User: What is the target, and where is its site?

Reply: It is a bacterial TIR-like domain protein, ThsB, of the Thoeris antiphage defense system. The site lies in its C-terminal half and consists mostly of loops and helices.

User: The target sequence is: MTYRNGTYVAFNGMGTTNPTESDRKYYALLQKWGNEKSIDFKFNDSHKKTYSVYDTSSNETLKARLRERMRSSKNFLLVLSQNPQERGMLGWEIKEAVNTYKLPFIVCYTGPYERLNDPFAKKHFWTQALTECIATKELKAIHIPFKKSVIGDAISQFSIHKNNLNTPFHTYSASAYEVFEERDRKDIWSFLD

The starting 63-residue minibinder is: MLEVKLRRKSDGKVVVTLTQKGDKISIKKHNADHLFEIDSTIYVEKGQPYYETLLKFLEKYDN

Co-folded model of the target and the binder:
């Protein structure tokens, strides 16, 4: 009864004082790509609730909503900026998704990176919760750059239904990146037609 | 940096790459047989079990 076909999306943000600006362009790109026929993910707007909540009943209501979204998700897309911060519920979201729901993670790095070949070299991007899940080896993850074709393939390929991810440190091969880069080039040029 | 690539005899494809850089050894297993191949990596840091054994192997067979 619990067929899970969405993608849970969360961001750590780029700045400390304006979280909506730091995530806005990546959020908009993902929404745009999510409307294309070849990409199927469920957007979760976790960053709109980034400040602390002291009302315990309100906090448990939020957790219940987020758990329901996790129960309908096949994977987790975590978008990381170079200055990682765990705002609001993010640390809880990561730990809950890894430990309770066993979601495969797609860890996506913003910035100028064309390829991700050595996830450990990017550990300065990791939030505390992510670092803990890597250390315990409970995280099953592929690490990717913020690139359209790469995100599209990762969302499609890695799920609780087809779990090829069995360690915290998967990456695409160089030959896979050559294919993705050609697809992204073609997409840009077809726009100019 | 030290590096050793292990190849499958049947077709010459690289199936494991060992790399030493700083205090870290990475063991990357290539999935050379699948479309959109993905690799997995295990990291062994200085002071962890097998680090010195792997380092000696890398020093012997580098290049």
């Amino acid at each position: 009864m619990t067929y899970r076909n969405g993608t849970y999306v969360a961001f750590n943000g780029m700045g400390t004082t304006n979280p909506t600006e730091s995530d806005r362009k990546y959020y908009a790109l993902l929404q745009k790509w999510g409307n294309e026929k070849s990409i199927d993910f469920k957007f979760n707007d976790s960053h709109k609730k980034t400040y602390s909540v002291y009302d315990t009943s309100s906090n448990e209501t939020l957790k219940a909503r987020l758990r329901e979204r996790m129960r309908s998700s096949k994977n987790f897309l975590l978008v990381l900026s170079q200055n990682p911060q765990e705002r609001g519920m993010l640390g809880w979201e990561i730990k809950e998704a890894v430990n309770t729901y066993k979601l495969p993670f797609i860890v996506c790095y913003t910035g100028p990176y064309e390829r991700l070949n050595d996830p450990f070299a990017k550990k300065h991007f990791w939030t505390q919760a992510l670092t803990e899940c890597i250390a315990t080896k409970e995280l099953k993850a592929i690490h990717i750059p913020f690139k359209k074709s790469v995100i599209g393939d990762a969302i499609s390929q890695f799920s609780i239904h087809k779990n090829n991810l069995n360690t915290p440190f998967h990456t695409y091969s160089a030959s896979a990146y050559e294919v993705f880069e050609e697809r992204d080039r073609k997409d840009i040029w077809s726009f100019l037609d | 940096m030290l590096e050793v690539k292990l190849r499958r005899k049947s077709d010459g494809k690289v199936v494991v790459t060992l790399t030493q850089k700083g205090d870290k050894i990475s063991i990357k297993k290539h999935n050379a047989d699948h479309l959109f191949e993905i690799d997995s990596t295990i990291y062994v840091e200085k002071g962890q079990p097998y680090y010195e054994t792997l380092l000696k192997f890398l020093e012997k067979y580098d290049n």

How are variants judged?

Reply: Each is made from the incumbent, the best design so far, and compared with it. All structures and binding outcomes here are computed predictions, not measurements.

User: Consider the binder substitutions E37→L, S40→T and E45→I. Do they raise, lower, or preserve predicted binding?

Reply: They lower it. Loop position 37 and strand 4 position 45 lose their charges, while 40, also on strand 4, gains a methyl group. Neither design docks reliably, so contacts cannot explain the result.

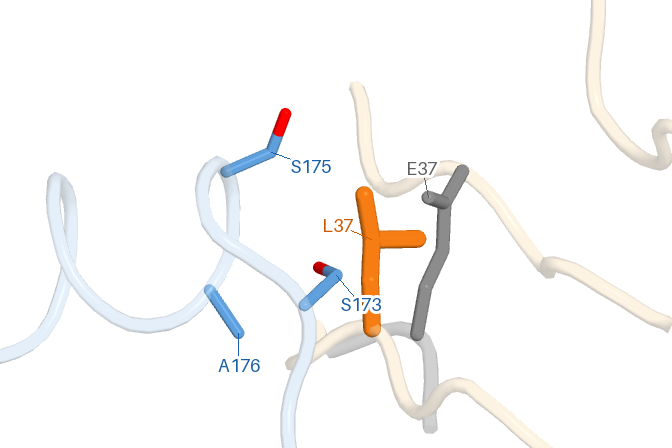
E37→L, with the old side chain gray, the new one orange, and target S173, S175 and A176 blue. Dashes in these pictures mark polar contacts in a single prediction; only those that persist from model to model count as bonds in the text.

User: Do F36→D, I38→L and Y43→Q reduce binding?

Reply: Yes, predicted binding falls. Polar groups replace aromatic rings in the binder's loop and strand 4, but there is no trustworthy pose to interpret.

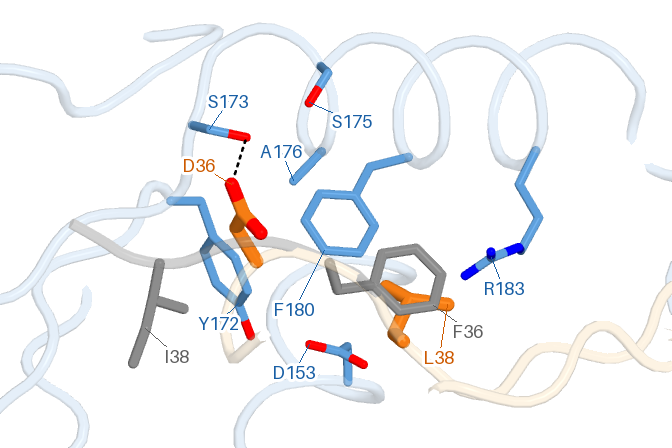
F36→D and I38→L, with target residues including D153, Y172 and F180.

User: Does the binder bind better with D39→L?

Reply: No, it is predicted to bind worse. An acidic loop residue turns hydrophobic, and the binder's placement remains uncertain.

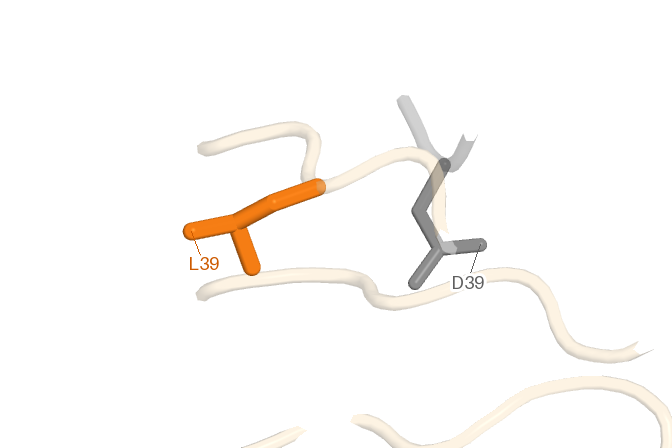
D39→L, with the old binder laid onto the new pose and no target residue near enough to draw.

User: Consider F36→N, E37→L and Y43→F. Does predicted binding rise, fall, or hold?

Reply: It falls. The binder's loop loses a ring and a charge, and strand 4 loses a hydroxyl. Again no dependable interface emerges, and the start remains the incumbent.

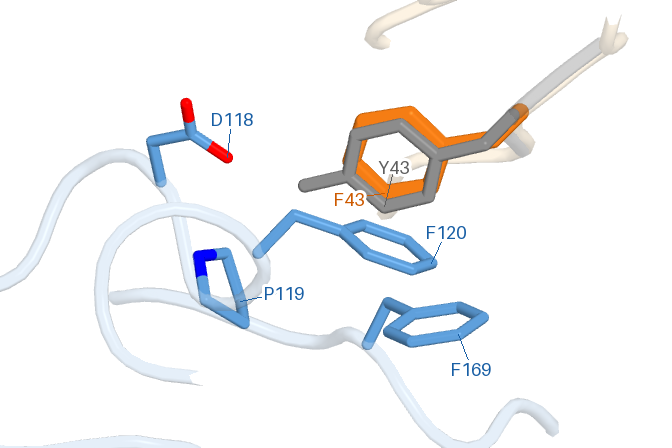
Y43→F, with target D118, P119, F120 and F169.

User: Do K28→R, E37→G and I38→P reduce binding?

Reply: No, they greatly increase predicted binding, making this the incumbent. The binder now has a well-defined pose. Its R28, on strand 3, hydrogen-bonds to target T171 and the backbones of N117 and Y172. In its loop, G37 grazes target Q157, while P38 nestles against target F158, N164, L165 and H170. Flexible glycine beside rigid proline may shape the loop to fit, though no substitution can be credited alone.

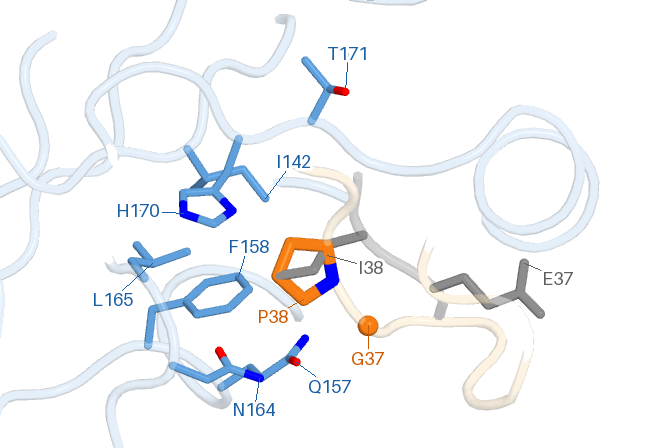
I38→P and E37→G, with target residues including Q157, F158, L165 and H170.

User: Does the binder bind better with K24→R, L35→P and F36→M?

Reply: Yes, predicted binding improves, and all three carry forward. On strand 3, binder position 24 still touches target F120 but loses its salt bridge to D118. Loop position 35 trades packing against target S175 and A176 for a backbone hydrogen bond to S173. Binder M36, like the phenylalanine, rests against target A176, V179 and F180 and bonds through its backbone to Q157. A stiffer loop or a more adaptable side chain may outweigh the lost bridge.

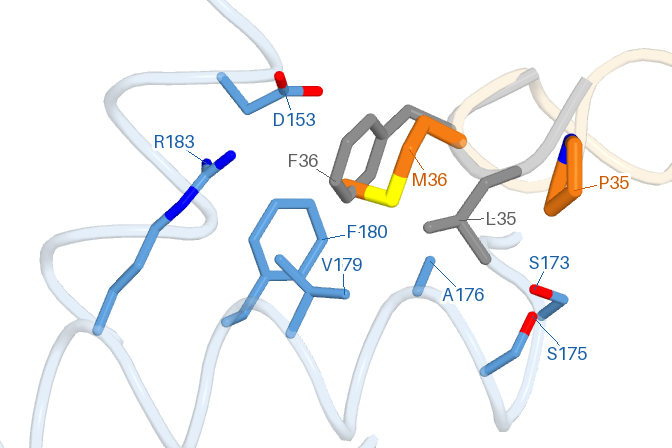
F36→M and L35→P, with target residues including S173, A176, V179 and F180.

User: Consider R28→K, P38→I and D39→N. Do they raise, lower, or preserve predicted binding?

Reply: They lower it. Binder K28 keeps only the bond to target N117, plausibly because lysine offers fewer hydrogen-bond donors than arginine. Binder I38 exchanges target N164 and L165 for I142 and Y172. Binder N39 retains the backbone bonds to target H170 and T171, but binder M36 loses its bond to target Q157. The cause cannot be narrowed to one substitution.

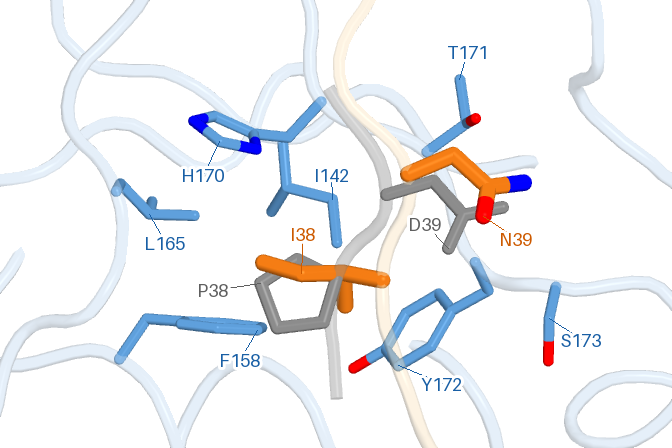
P38→I and D39→N, with target residues including I142, F158, H170 and T171.

User: Do G37→Q, P38→N and Y43→W reduce binding?

Reply: Yes, predicted binding drops sharply. The binder no longer settles into a reliable pose, whereas the incumbent holds P38 against target F158 and Y43 against target F120 and F169. Removing the glycine-proline pair may disrupt the loop, though tryptophan could also contribute.

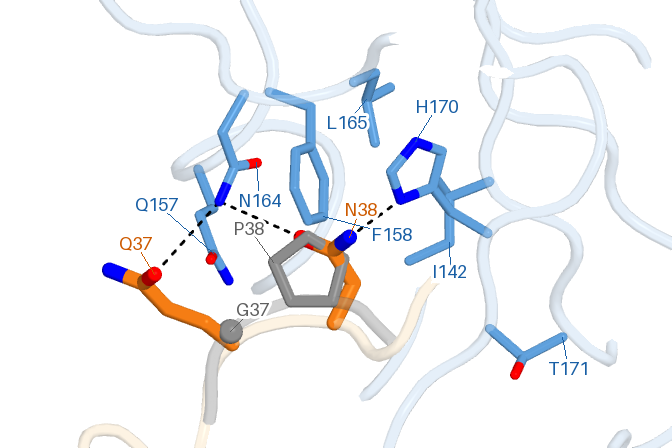
P38→N and G37→Q, with target residues including Q157, F158, L165 and H170.

User: Does the binder bind better with R24→M, Y43→E and E45→Q?

Reply: No, it is predicted to bind far worse. Binder Y43 hydrogen-bonds to target D118, but glutamate puts a negative charge beside that aspartate, probably repelling it, and loses contact with target F169. Binder positions 24 and 45 also let go of target F120. New contacts, from binder K21 to target D118 and binder T41 to target F120, evidently do not compensate.

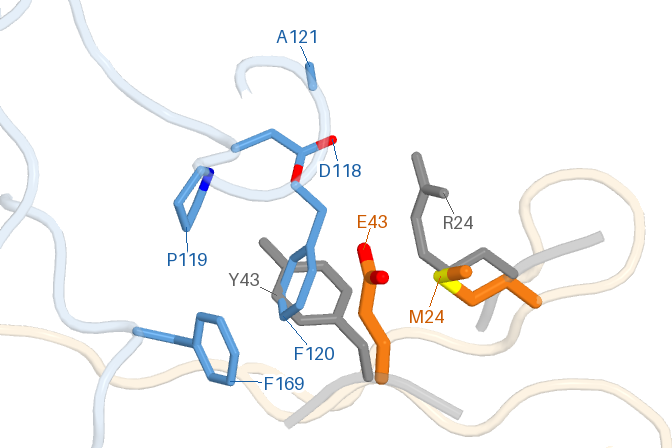
Y43→E and R24→M, with target residues including D118, F120 and F169.

User: Consider Y43→W alone. Does predicted binding rise, fall, or hold?

Reply: It falls. Tryptophan still lies against target F120 and F169 but lacks the hydrogen bond to D118, suggesting that tyrosine's hydroxyl matters alongside its ring.

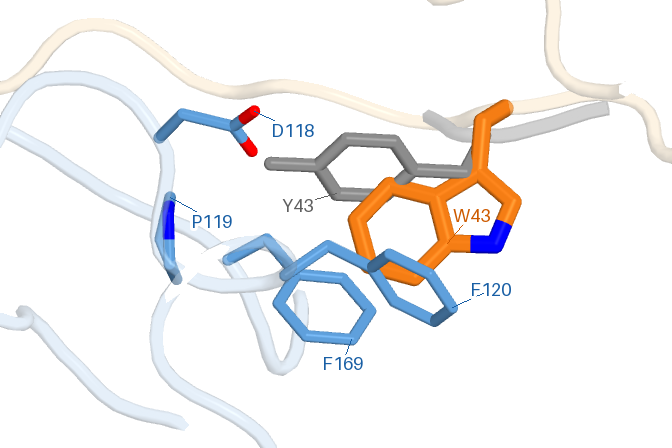
Y43→W, with target D118, P119, F120 and F169.

User: Does Y43→N reduce binding?

Reply: Yes, it reduces predicted binding. Asparagine touches target F120 but loses both D118 and F169. Although polar, it seems too short to do tyrosine's job.

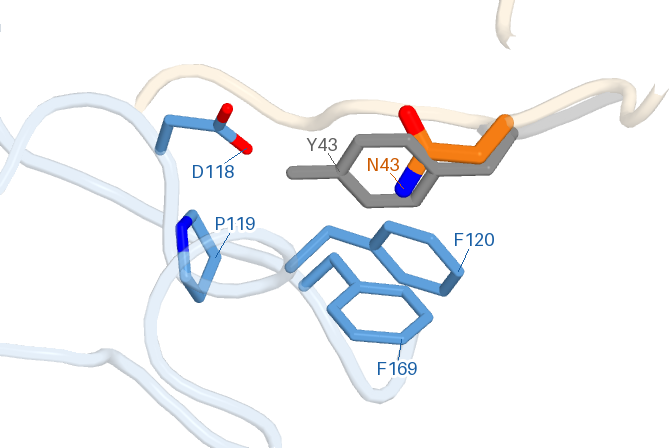
Y43→N, with target D118, P119, F120 and F169.

User: Does the binder bind better with R24→Y?

Reply: Yes, it is predicted to bind better and becomes the incumbent. Tyrosine keeps the contact with target F120 and adds a hydrogen bond to target D118, which also gains a salt bridge from binder K21. A ring tipped with a hydroxyl appears well suited to this aromatic and acidic patch.

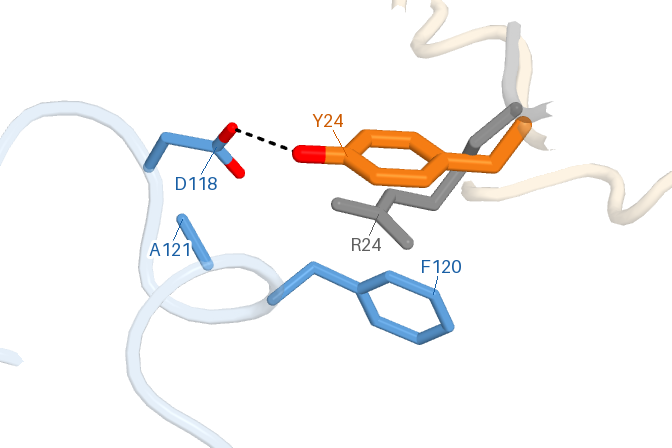
R24→Y, with target D118, F120 and A121.

User: Consider R28→N, G37→Y and T41→I. Do they raise, lower, or preserve predicted binding?

Reply: They roughly preserve it, so the incumbent stays. Binder N28 gives up arginine's hydrogen bonds and merely brushes target T171, while binder P38 loses target L165. Binder Y37 only skims target Q157, and binder I41, on strand 4, keeps the backbone pairing with target F169. Gains may offset the losses: binder D39 meets target S173, and binder Y43 bonds to the backbone of target F120.

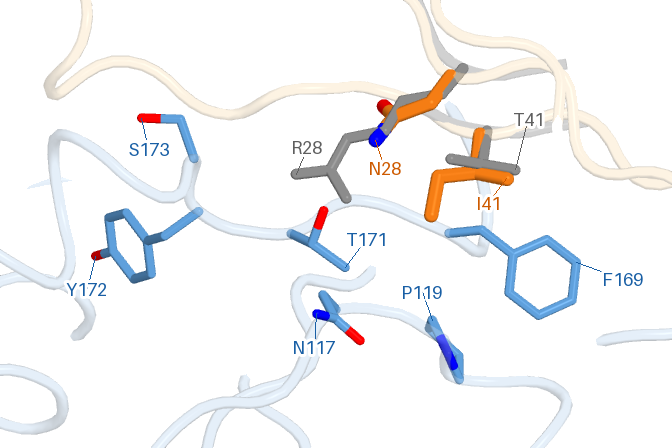
R28→N and T41→I, with target residues including N117, F169, T171 and Y172.

User: Do Y24→F, M36→I and S40→H reduce binding?

Reply: Yes, predicted binding falls steeply. Lacking the hydroxyl, binder F24 keeps target F120 but loses D118. Binder I36 retains the hydrophobic contacts but loses the backbone bond to target Q157, perhaps because its branching shifts the loop. Binder H40 touches target T167 as well as serine's partner, H170. The lost bonds are plausible causes, but the effects are not separated.

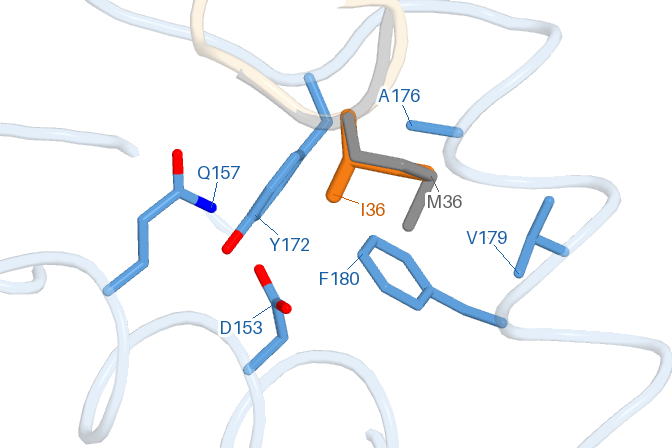
M36→I, with target residues including Q157, A176, V179 and F180.

User: Does the binder bind better with Y24→K, M36→G and T41→Y?

Reply: No, it is predicted to bind worse. Binder Y41 adds hydrogen bonds to target N117 and T171 and broad packing around P119. However, binder G36 has no side chain to cover target A176, V179 and F180. Binder positions 21 and 24 also lose target D118, and binder R28 loses target N117. These losses seem to outweigh the added contact.

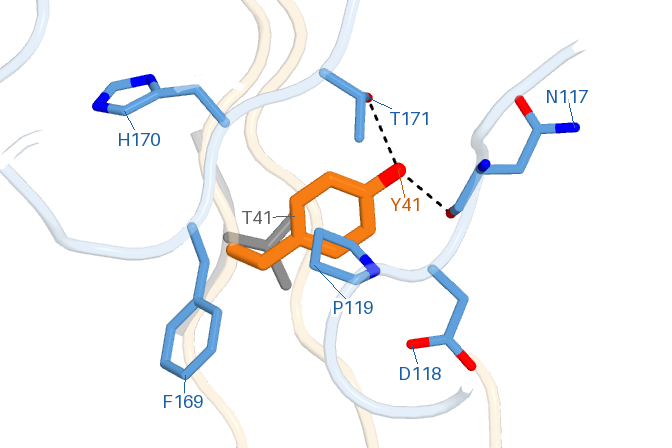
T41→Y, with target residues including N117, P119, F169 and T171.

User: Which design is best overall?

Reply: The one carrying K24→Y, K28→R, L35→P, F36→M, E37→G and I38→P relative to the start. It is predicted to bind far better, with a confidently modelled interface.

Its sequence is: MLEVKLRRKSDGKVVVTLTQKGDYISIRKHNADHPMGPDSTIYVEKGQPYYETLLKFLEKYDN

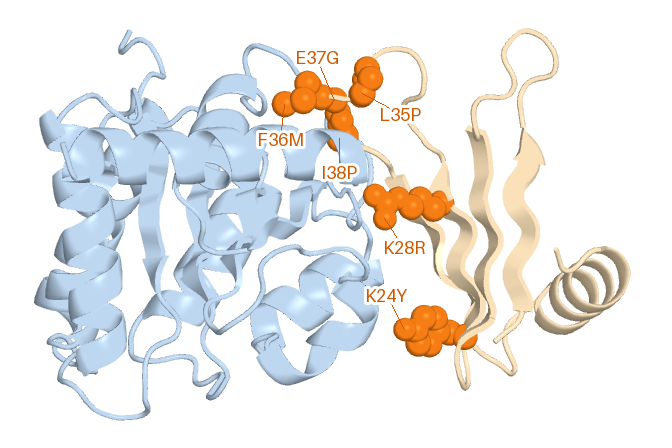
The final complex, with the target pale blue, the binder pale orange, and side chains that differ from the start as orange spheres.

User: What does this target want from a binder?

Reply: The predictions favor tyrosines at binder positions 24 and 43, each lying against target F120 and hydrogen-bonding to D118. Single substitutions support both. Around them, binder K21 and E45 form salt bridges with target D118 and K123, respectively.

They also favor a proline-methionine-glycine-proline loop at binder positions 35 to 38, although that evidence comes from combined substitutions. Its methionine covers target A176, V179 and F180, and its second proline meets target F158, L165 and H170. Binder D39 and T41 pair backbone to backbone with target T171 and F169. Binder R28 adds hydrogen bonds nearby, though one variant holds level without either R28 or G37.

The predictions disfavor an acid facing target D118, loss of either tyrosine's hydrogen bond, and combinations that replace binder M36 or P38. Extra contact elsewhere may not repay such losses.